# Designing a minibinder against an Achromobacter phage tail assembly chaperone

The target is the phage tail assembly chaperone protein (E, or 41 or 14) from Achromobacter.

Target sequence: MLDSSFFVSGGVQPRDVELSDGKKHRLYFKEYSGAAFTQYALAIRSKDLKEKAVGMAILIAASLCEADGSEAITFERACELKPEVMQAIFAKVMEVNGVKKEGEGEKNA

Starting binder sequence: SKEARLAEIILLAAGSVAYQELLYSKNPSKEEVIEKARKFAEKFTDNEKAIEELIEELEEQIEEVEEELAQ

In silico complex, binder last:
């Protein structure tokens, strides 16, 4: 019997995402799977610039969800996000999935 | 190591931002694309060496696009 900690938790994490309109938007995120990350990594390493450019949408579609954990956005729809919105959401996807520099910069020391 | 793994993920992510900028910006300049990728990576790491390695890779990709756009 495999330990449940080996698998994505399915837990939903709310985050406030500040966009260029100056407003904070309450969005919900879950862990993306290793399969989703592999698809992302392959897209970024593709020789096709179009495929590289929409790689972020792969992880966004895998992580962004409704408050109840259900799918909020498809890959195709995530590809249609405005560039600055896609980047802001993608930064939160990375943060929720364990990629975050703690302590907002060196000035906190 | 965890630090090396995180650095690799951060560089892939910063590259994602650069490739989006390169494809969707009107008249993307090499300097602007690189600076955006660097700024994104700096959100997650202080490893300047890793960032410079990313920049070298991105310069090759940008030169290919610029050659196509030059007519």
């Amino acid at each position: 019997m495999l330990d449940s900690s080996f698998f994505v938790s399915g837990g939903v994490q709310p985050r406030d995402v500040e966009l260029s309109d100056g407003k904070k938007h309450r969005l919900y995120f879950k862990e993306y799977s290793g399969a989703a990350f592999t698809q992302y990594a392959l897209a970024i390493r593709s020789k096709d610039l179009k495929e590289k450019a929409v790689g972020m949408a792969i992880l966004i579609a895998a992580s962004l969800c409704e408050a109840d954990g259900s799918e909020a956005i498809t890959f195709e729809r995530a590809c249609e996000l405005k560039p600055e919105v896609m980047q802001a959401i993608f930064a939160k996807v990375m943060e929720v999935n364990g990629v975050k520099k703690e302590g907002e910069g060196e000035k906190n020391a | 190591s965890k630090e090396a793994r995180l650095a690799e993920i951060i560089l892939l992510a910063a590259g994602s931002v650069a490739y989006q900028e390169l494809l969707y910006s009107k008249n993307p300049s090499k300097e602007e694309v690189i600076e955006k990728a660097r700024k994104f990576a700096e959100k997650f790491t202080d490893n300047e060496k890793a960032i410079e390695e990313l920049i070298e890779e991105l310069e090759e990709q940008i030169e290919e696009v610029e050659e196509e756009l030059a007519q």

All structures and outcomes here are computed predictions, and none comes from an experiment.

## 1. A14L, L23Y and T45L

Problem: On binder helix 1, A14 has no stable target contact, while L23 rests against target L49, K50 and A53. Binder loop residue T45 grazes target K101. What follows from A14L, L23Y and T45L?

Solution: The modelled interface improves greatly, and this variant becomes the working design. All three positions keep their previous contact patterns. Elsewhere, binder L12, Y19 and Y24 gain packing against target F37, I44 and P83, respectively, while binder A13 leaves target F90. The larger side chains may adjust how helix 1 sits, but no single substitution can take the credit.

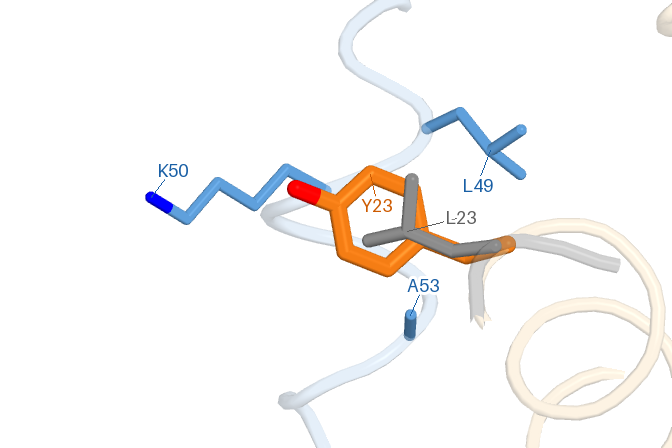
L23Y is shown with the old side chain in gray, the new one in orange, and target L49, K50 and A53 in blue. These views use one predicted model apiece and draw its polar contacts as dashes; some don't hold up in repeat predictions, and the text doesn't count them.

## 2. S16N, Q20M and K43E

Problem: On binder helix 1, S16 hydrogen-bonds to target Y40 and Q20 to target Q87, and both touch target M56. K43, on binder helix 2, brushes target A91 and K101. How do S16N, Q20M and K43E fare?

Solution: They are predicted to impair binding severely. No reliable bound arrangement emerges, so the new contacts are unknown. Methionine cannot reproduce glutamine's hydrogen bonding, and asparagine may crowd position 16.

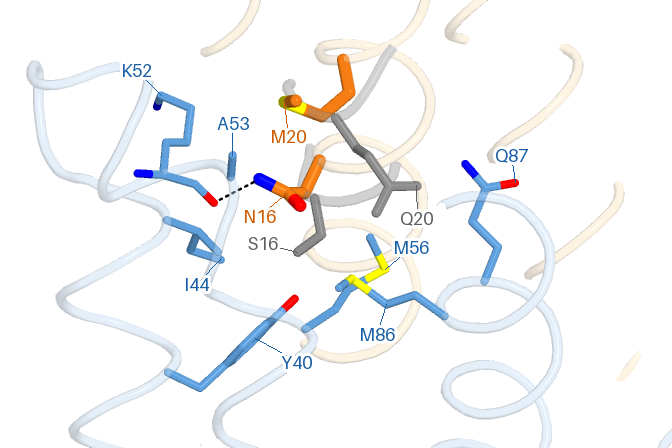
Q20M and S16N appear with target Y40, M56 and Q87.

## 3. S16T and Y23W

Problem: Binder S16 meets target Y40 and M56, while binder Y23 covers target L49, K50 and A53. What happens when S16T and Y23W enlarge both?

Solution: The variant is inferior by the score. W23 keeps the same partners, and T16 contacts target I44, M56 and F90 and hydrogen-bonds to the target K52 backbone. However, binder I9 and L12 lose target F37. The added bulk may shift the helix, trading contacts in one place for contacts in another.

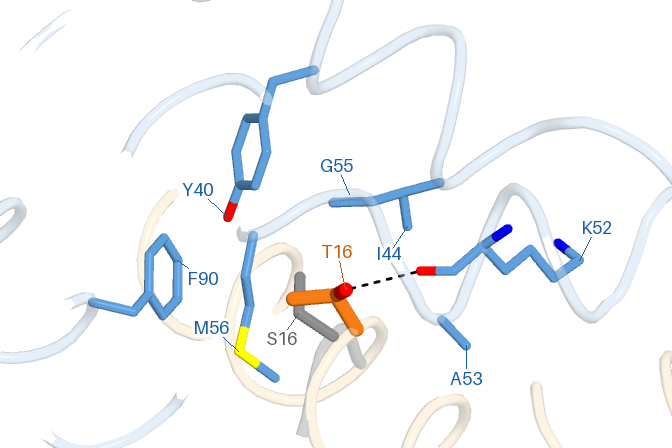
S16T is drawn among target Y40, I44, K52, M56 and F90.

## 4. Y19E, E68D and L69S

Problem: Y19 on binder helix 1 lies against target I44, L49 and K52. On binder helix 3, E68 skims target K47 and L69 touches target L49. What do Y19E, E68D and L69S do?

Solution: The modelled interface deteriorates sharply, and the binder cannot be placed with confidence. Replacing an aromatic ring and a leucine with polar groups probably strips hydrophobic cover from target I44 and L49.

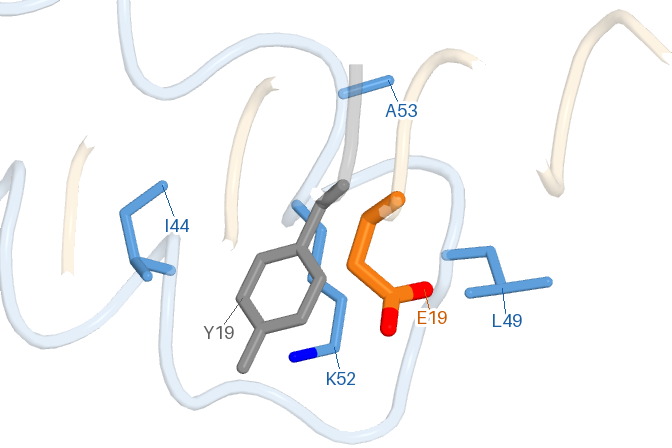
Y19E appears beside target I44, L49 and K52.

## 5. I10V and Q20R

Problem: On binder helix 1, I10 contacts target V99, while Q20 touches target M56 and P83 and hydrogen-bonds to target Q87. How does the design respond to I10V and Q20R?

Solution: The pair is expected to hurt considerably. No dependable complex is predicted. Valine may fall short of target V99, and arginine may fit poorly in glutamine's place, but their effects cannot be separated.

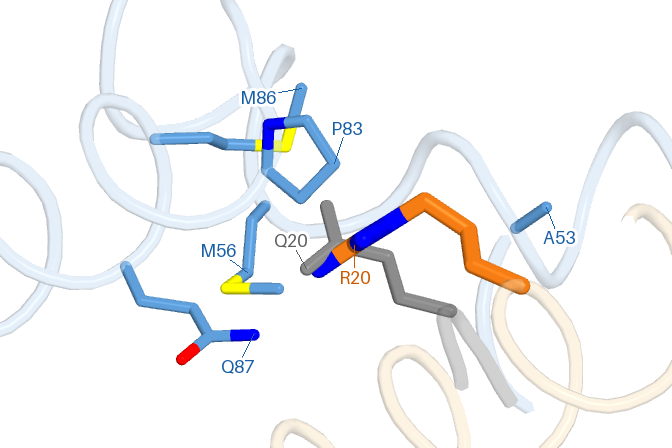
Q20R is shown with target M56, P83 and Q87.

## 6. Y19F and Y23Q

Problem: Binder Y19 touches target I44, L49 and K52, and binder Y23 touches target L49, K50 and A53. Y19F removes a hydroxyl, and Y23Q exchanges a ring for an amide. What is the effect?

Solution: Predicted binding is essentially unchanged, and the working design stays. Both new residues retain the old partners. This suggests that position 19 works mainly through its ring, while position 23 can manage without one.

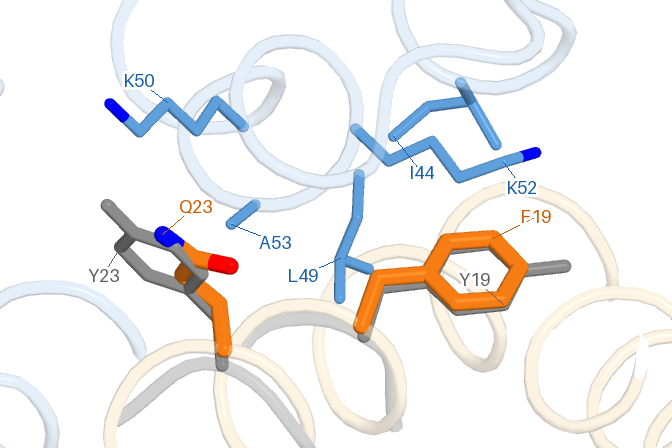
Y19F and Y23Q appear with target I44, L49, K50, K52 and A53.

## 7. A13S and Y19F

Problem: A13 on binder helix 1 sits against target M94 and makes a backbone hydrogen bond to target Y40. Binder Y19 meets target I44, L49 and K52. What comes of pairing A13S with Y19F?

Solution: The pair is predicted to diminish binding greatly. F19 keeps its partners, while S13 hydrogen-bonds to target Y40 but loses target M94. Since Y19F is tolerated in variant 6, suspicion falls on serine, whose hydroxyl may be costly to bury in a largely nonpolar spot.

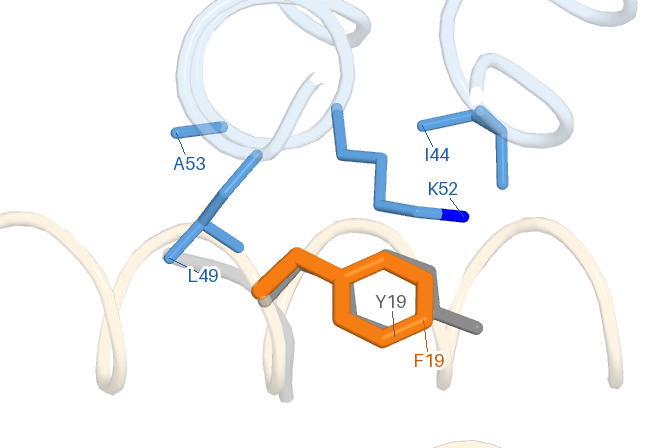
Y19F is drawn beside target I44, L49 and K52.

## 8. L6E, Y19F and Y23Q

Problem: L6 on binder helix 1 leans on target V99, and binder Y19 and Y23 share target L49. What if L6E joins Y19F and Y23Q?

Solution: The variant is level with the working design by the score and is not adopted. F19 and Q23 hold their contacts, while E6 only grazes target G98 and V99. Packing at position 6 may be dispensable, or a new hydrogen bond from binder E21 to target Q87 may compensate.

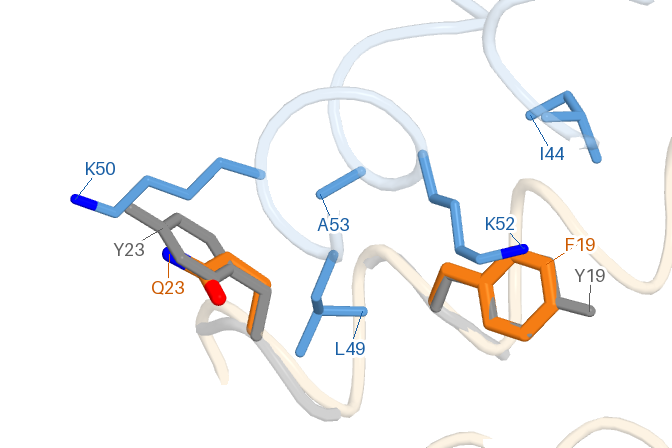
Y19F and Y23Q are shown near target I44, L49, K50, K52 and A53.

## 9. G15M and S16A

Problem: Midway along binder helix 1, G15 has no lasting target contact, and S16 hydrogen-bonds to target Y40 and touches target M56. Where do G15M and S16A lead?

Solution: They are predicted to boost binding, and both enter the working design. M15 and A16 each meet target I44, and binder E21 gains a hydrogen bond to target Q87. The serine's hydrogen bond disappears, as does the salt bridge from binder E8 to target R45. Nonpolar packing and two better helix-forming residues plausibly outweigh those losses.

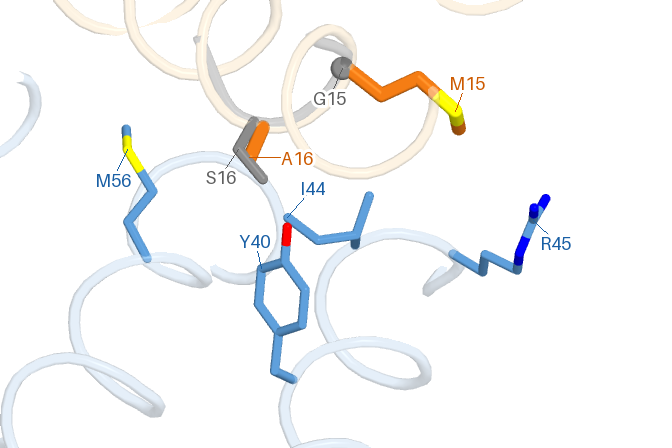
S16A and G15M appear with target Y40, I44, R45 and M56.

## 10. Q20H and N47D

Problem: Binder Q20 contacts target M56, P83 and Q87, whereas binder loop residue N47 has no regular target partner. How do Q20H and N47D compare?

Solution: The modelled interface deteriorates. H20 rests against target M56, P83 and M86 but lacks the hydrogen bond to target Q87, and D47 remains unengaged. The rigid ring probably cannot place a polar atom where glutamine does.

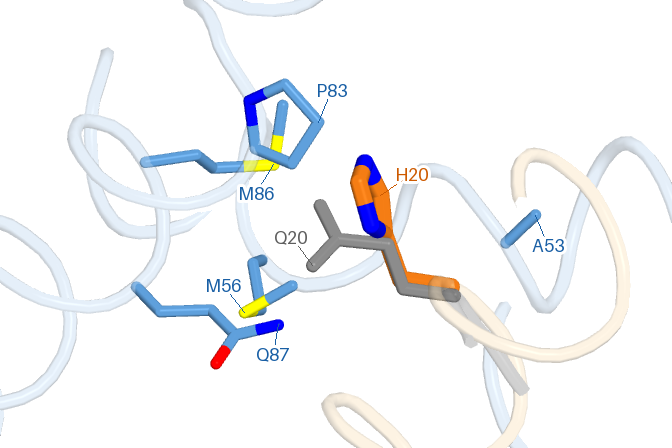
Q20H is drawn among target M56, P83, M86 and Q87.

## 11. Q20R, K43Q and L69F

Problem: Binder Q20 hydrogen-bonds to target Q87, binder K43 now rests on target A91, and binder L69 meets target L49. What results from Q20R, K43Q and L69F?

Solution: The combination is expected to hurt. R20 hydrogen-bonds to the backbone of target L81 instead of target Q87, Q43 only brushes target A91 and K101, and F69 keeps target L49. The new bond may be a poor substitute, though looser packing at position 43 could also matter.

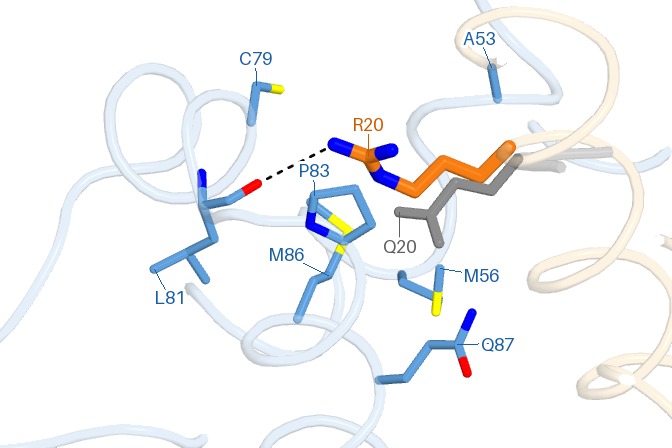
Q20R appears with target M56, L81, P83, M86 and Q87.

## 12. A16M and F44R

Problem: Binder A16 touches target I44, and F44 on binder helix 2 nestles among target A91, M94 and V99. What do A16M and F44R bring?

Solution: The variant is far inferior by the score and yields no trustworthy bound structure. Arginine would put a charge into a hydrophobic patch, and methionine may overfill the space at position 16.

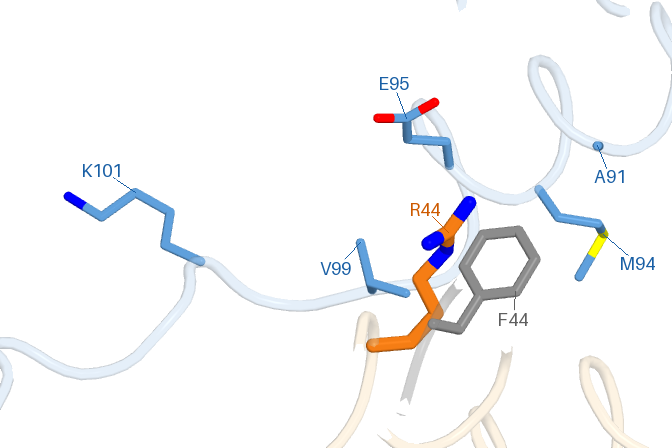
F44R is shown with target A91, M94, E95 and V99.

## 13. Y19G, Q20N and E21A

Problem: Along binder helix 1, Y19 contacts target I44 and K52, while Q20 and E21 both hydrogen-bond to target Q87. What happens when Y19G, Q20N and E21A shorten all three?

Solution: They are predicted to impair binding heavily. G19 scarcely reaches the target, N20 bonds to the target A53 backbone instead, and A21 makes no stable contact. Binder L6 and I10 also lose target V99. Removing the ring and both bonds to target Q87 probably unseats the helix, which glycine may also destabilize.

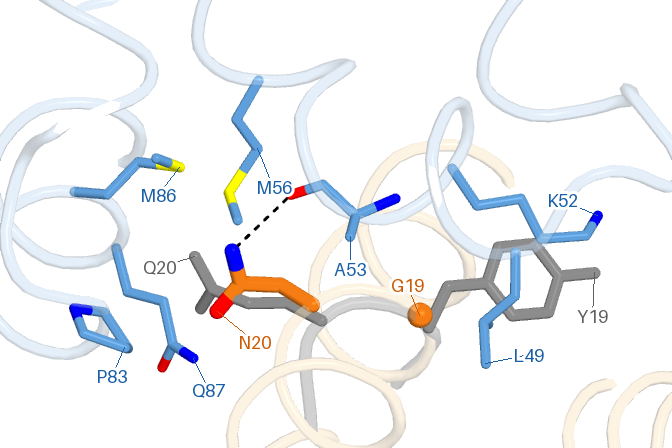
Q20N and Y19G appear with target L49, K52, A53, M56 and Q87.

## 14. I9W, A16W and F40A

Problem: On binder helix 1, I9 skims target F37 and V99, and A16 meets target I44. F40 on binder helix 2 covers target F90, A91 and M94. How does redistributing bulk through I9W, A16W and F40A turn out?

Solution: It is expected to hurt badly, and no convincing complex forms in the prediction. The tryptophans may hold helix 1 away from the target, while alanine at position 40 probably leaves a cavity.

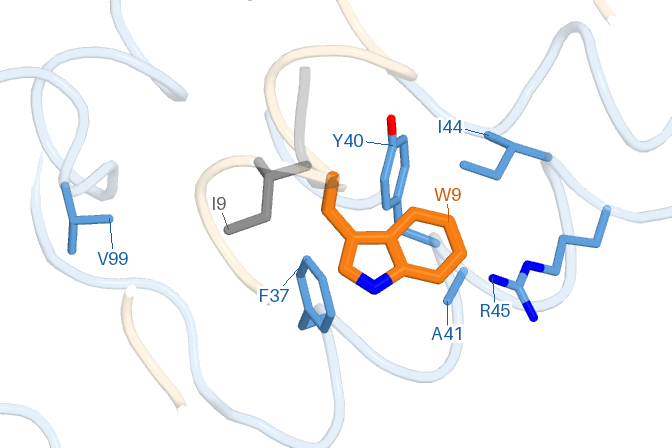
I9W is drawn near target F37, Y40 and V99.

## 15. K2M and K36Y

Problem: K2 on binder helix 1 has no consistent target contact, and K36 on binder helix 2 just reaches target Q87. What do K2M and K36Y change?

Solution: They are predicted to diminish binding. M2 stays unengaged, while Y36 both lies against target Q87 and hydrogen-bonds to it. The contacts do not explain the decline.

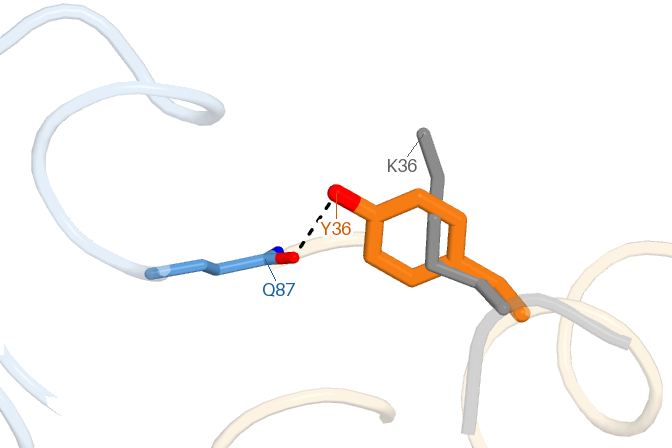
K36Y is shown beside target Q87.

## 16. V17L, E42P and L69K

Problem: V17 on binder helix 1 touches target Q87, E42 on binder helix 2 has a backbone hydrogen bond to target K101, and binder L69 contacts target L49. How do V17L, E42P and L69K perform?

Solution: The variant is inferior by the score. L17 and P42 preserve those contacts, but K69 leaves target L49, and binder A13 and F40 lose target M94. Despite gains elsewhere, this lost packing or strain from a helical proline may be responsible.

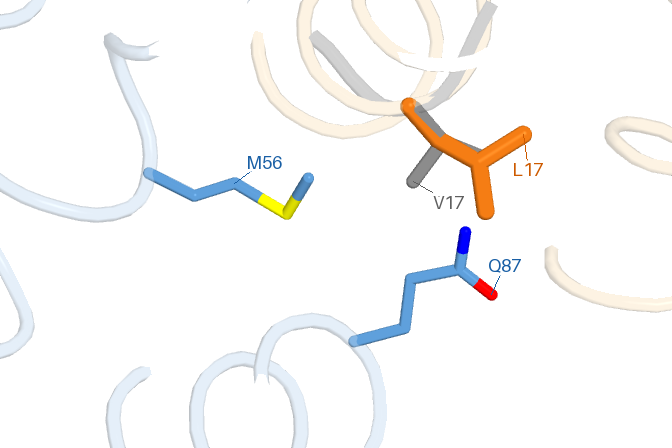
V17L appears with target M56 and Q87.

## 17. L6Y and N47K

Problem: Binder L6 rests on target V99, and binder N47 has no steady partner on the target. What is the effect of L6Y and N47K?

Solution: Predicted binding holds about steady, so the working design is retained. Y6 keeps target V99 and adds a hydrogen bond to the target K100 backbone, while K47 finds no partner. The new bond may merely replace one with water.

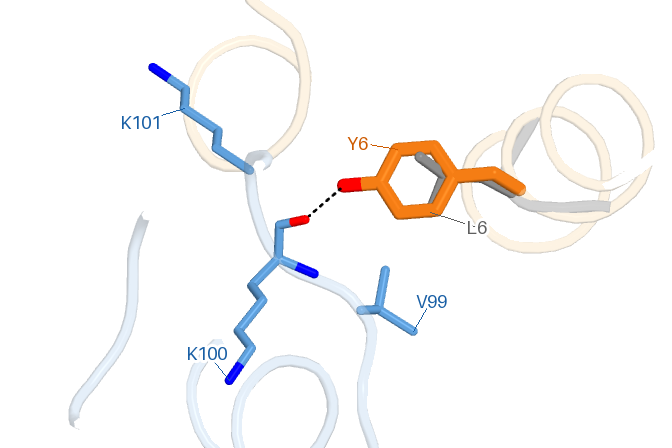
L6Y is drawn with target V99, K100 and K101.

## What this target wants from a binder

The best design is variant 9, which carries A14L, G15M, S16A, L23Y and T45L. It is far superior to the start by the score, and its interface is predicted with confidence.

Final binder sequence: SKEARLAEIILLALMAVAYQELYYSKNPSKEEVIEKARKFAEKFLDNEKAIEELIEELEEQIEEVEEELAQ

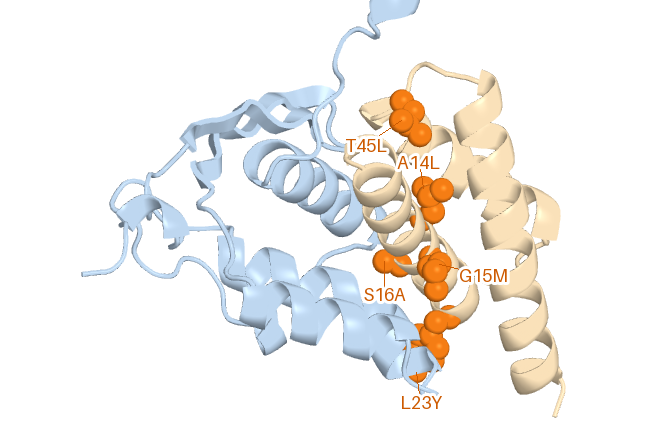
The final complex shows the target in pale blue and the binder in pale orange, with side chains that differ from the start as orange spheres.

The predictions favor a largely nonpolar face on binder helix 1. Its L12, M15, A16 and an aromatic ring at position 19 gather around target I44, while a small alanine at binder position 13 meets target M94. Binder F40 and F44 supply large hydrophobic groups for the patch formed by target F90, A91, M94 and V99. Binder I10 also touches target V99, and binder L69 covers target L49.

Among polar contacts, the predictions favor glutamine at binder position 20, where it combines packing with a hydrogen bond to target Q87. Every variant replacing it fares worse. Binder positions 6 and 23 appear more permissive and accept polar as well as hydrophobic side chains.

Because the substitutions come in groups, individual preferences remain inferences. On the binder, the predictions weigh against a hydroxyl at position 13, bulk at 16, charge at 19 or 44, loss of the ring at 19 or 40, and polar residues at 69.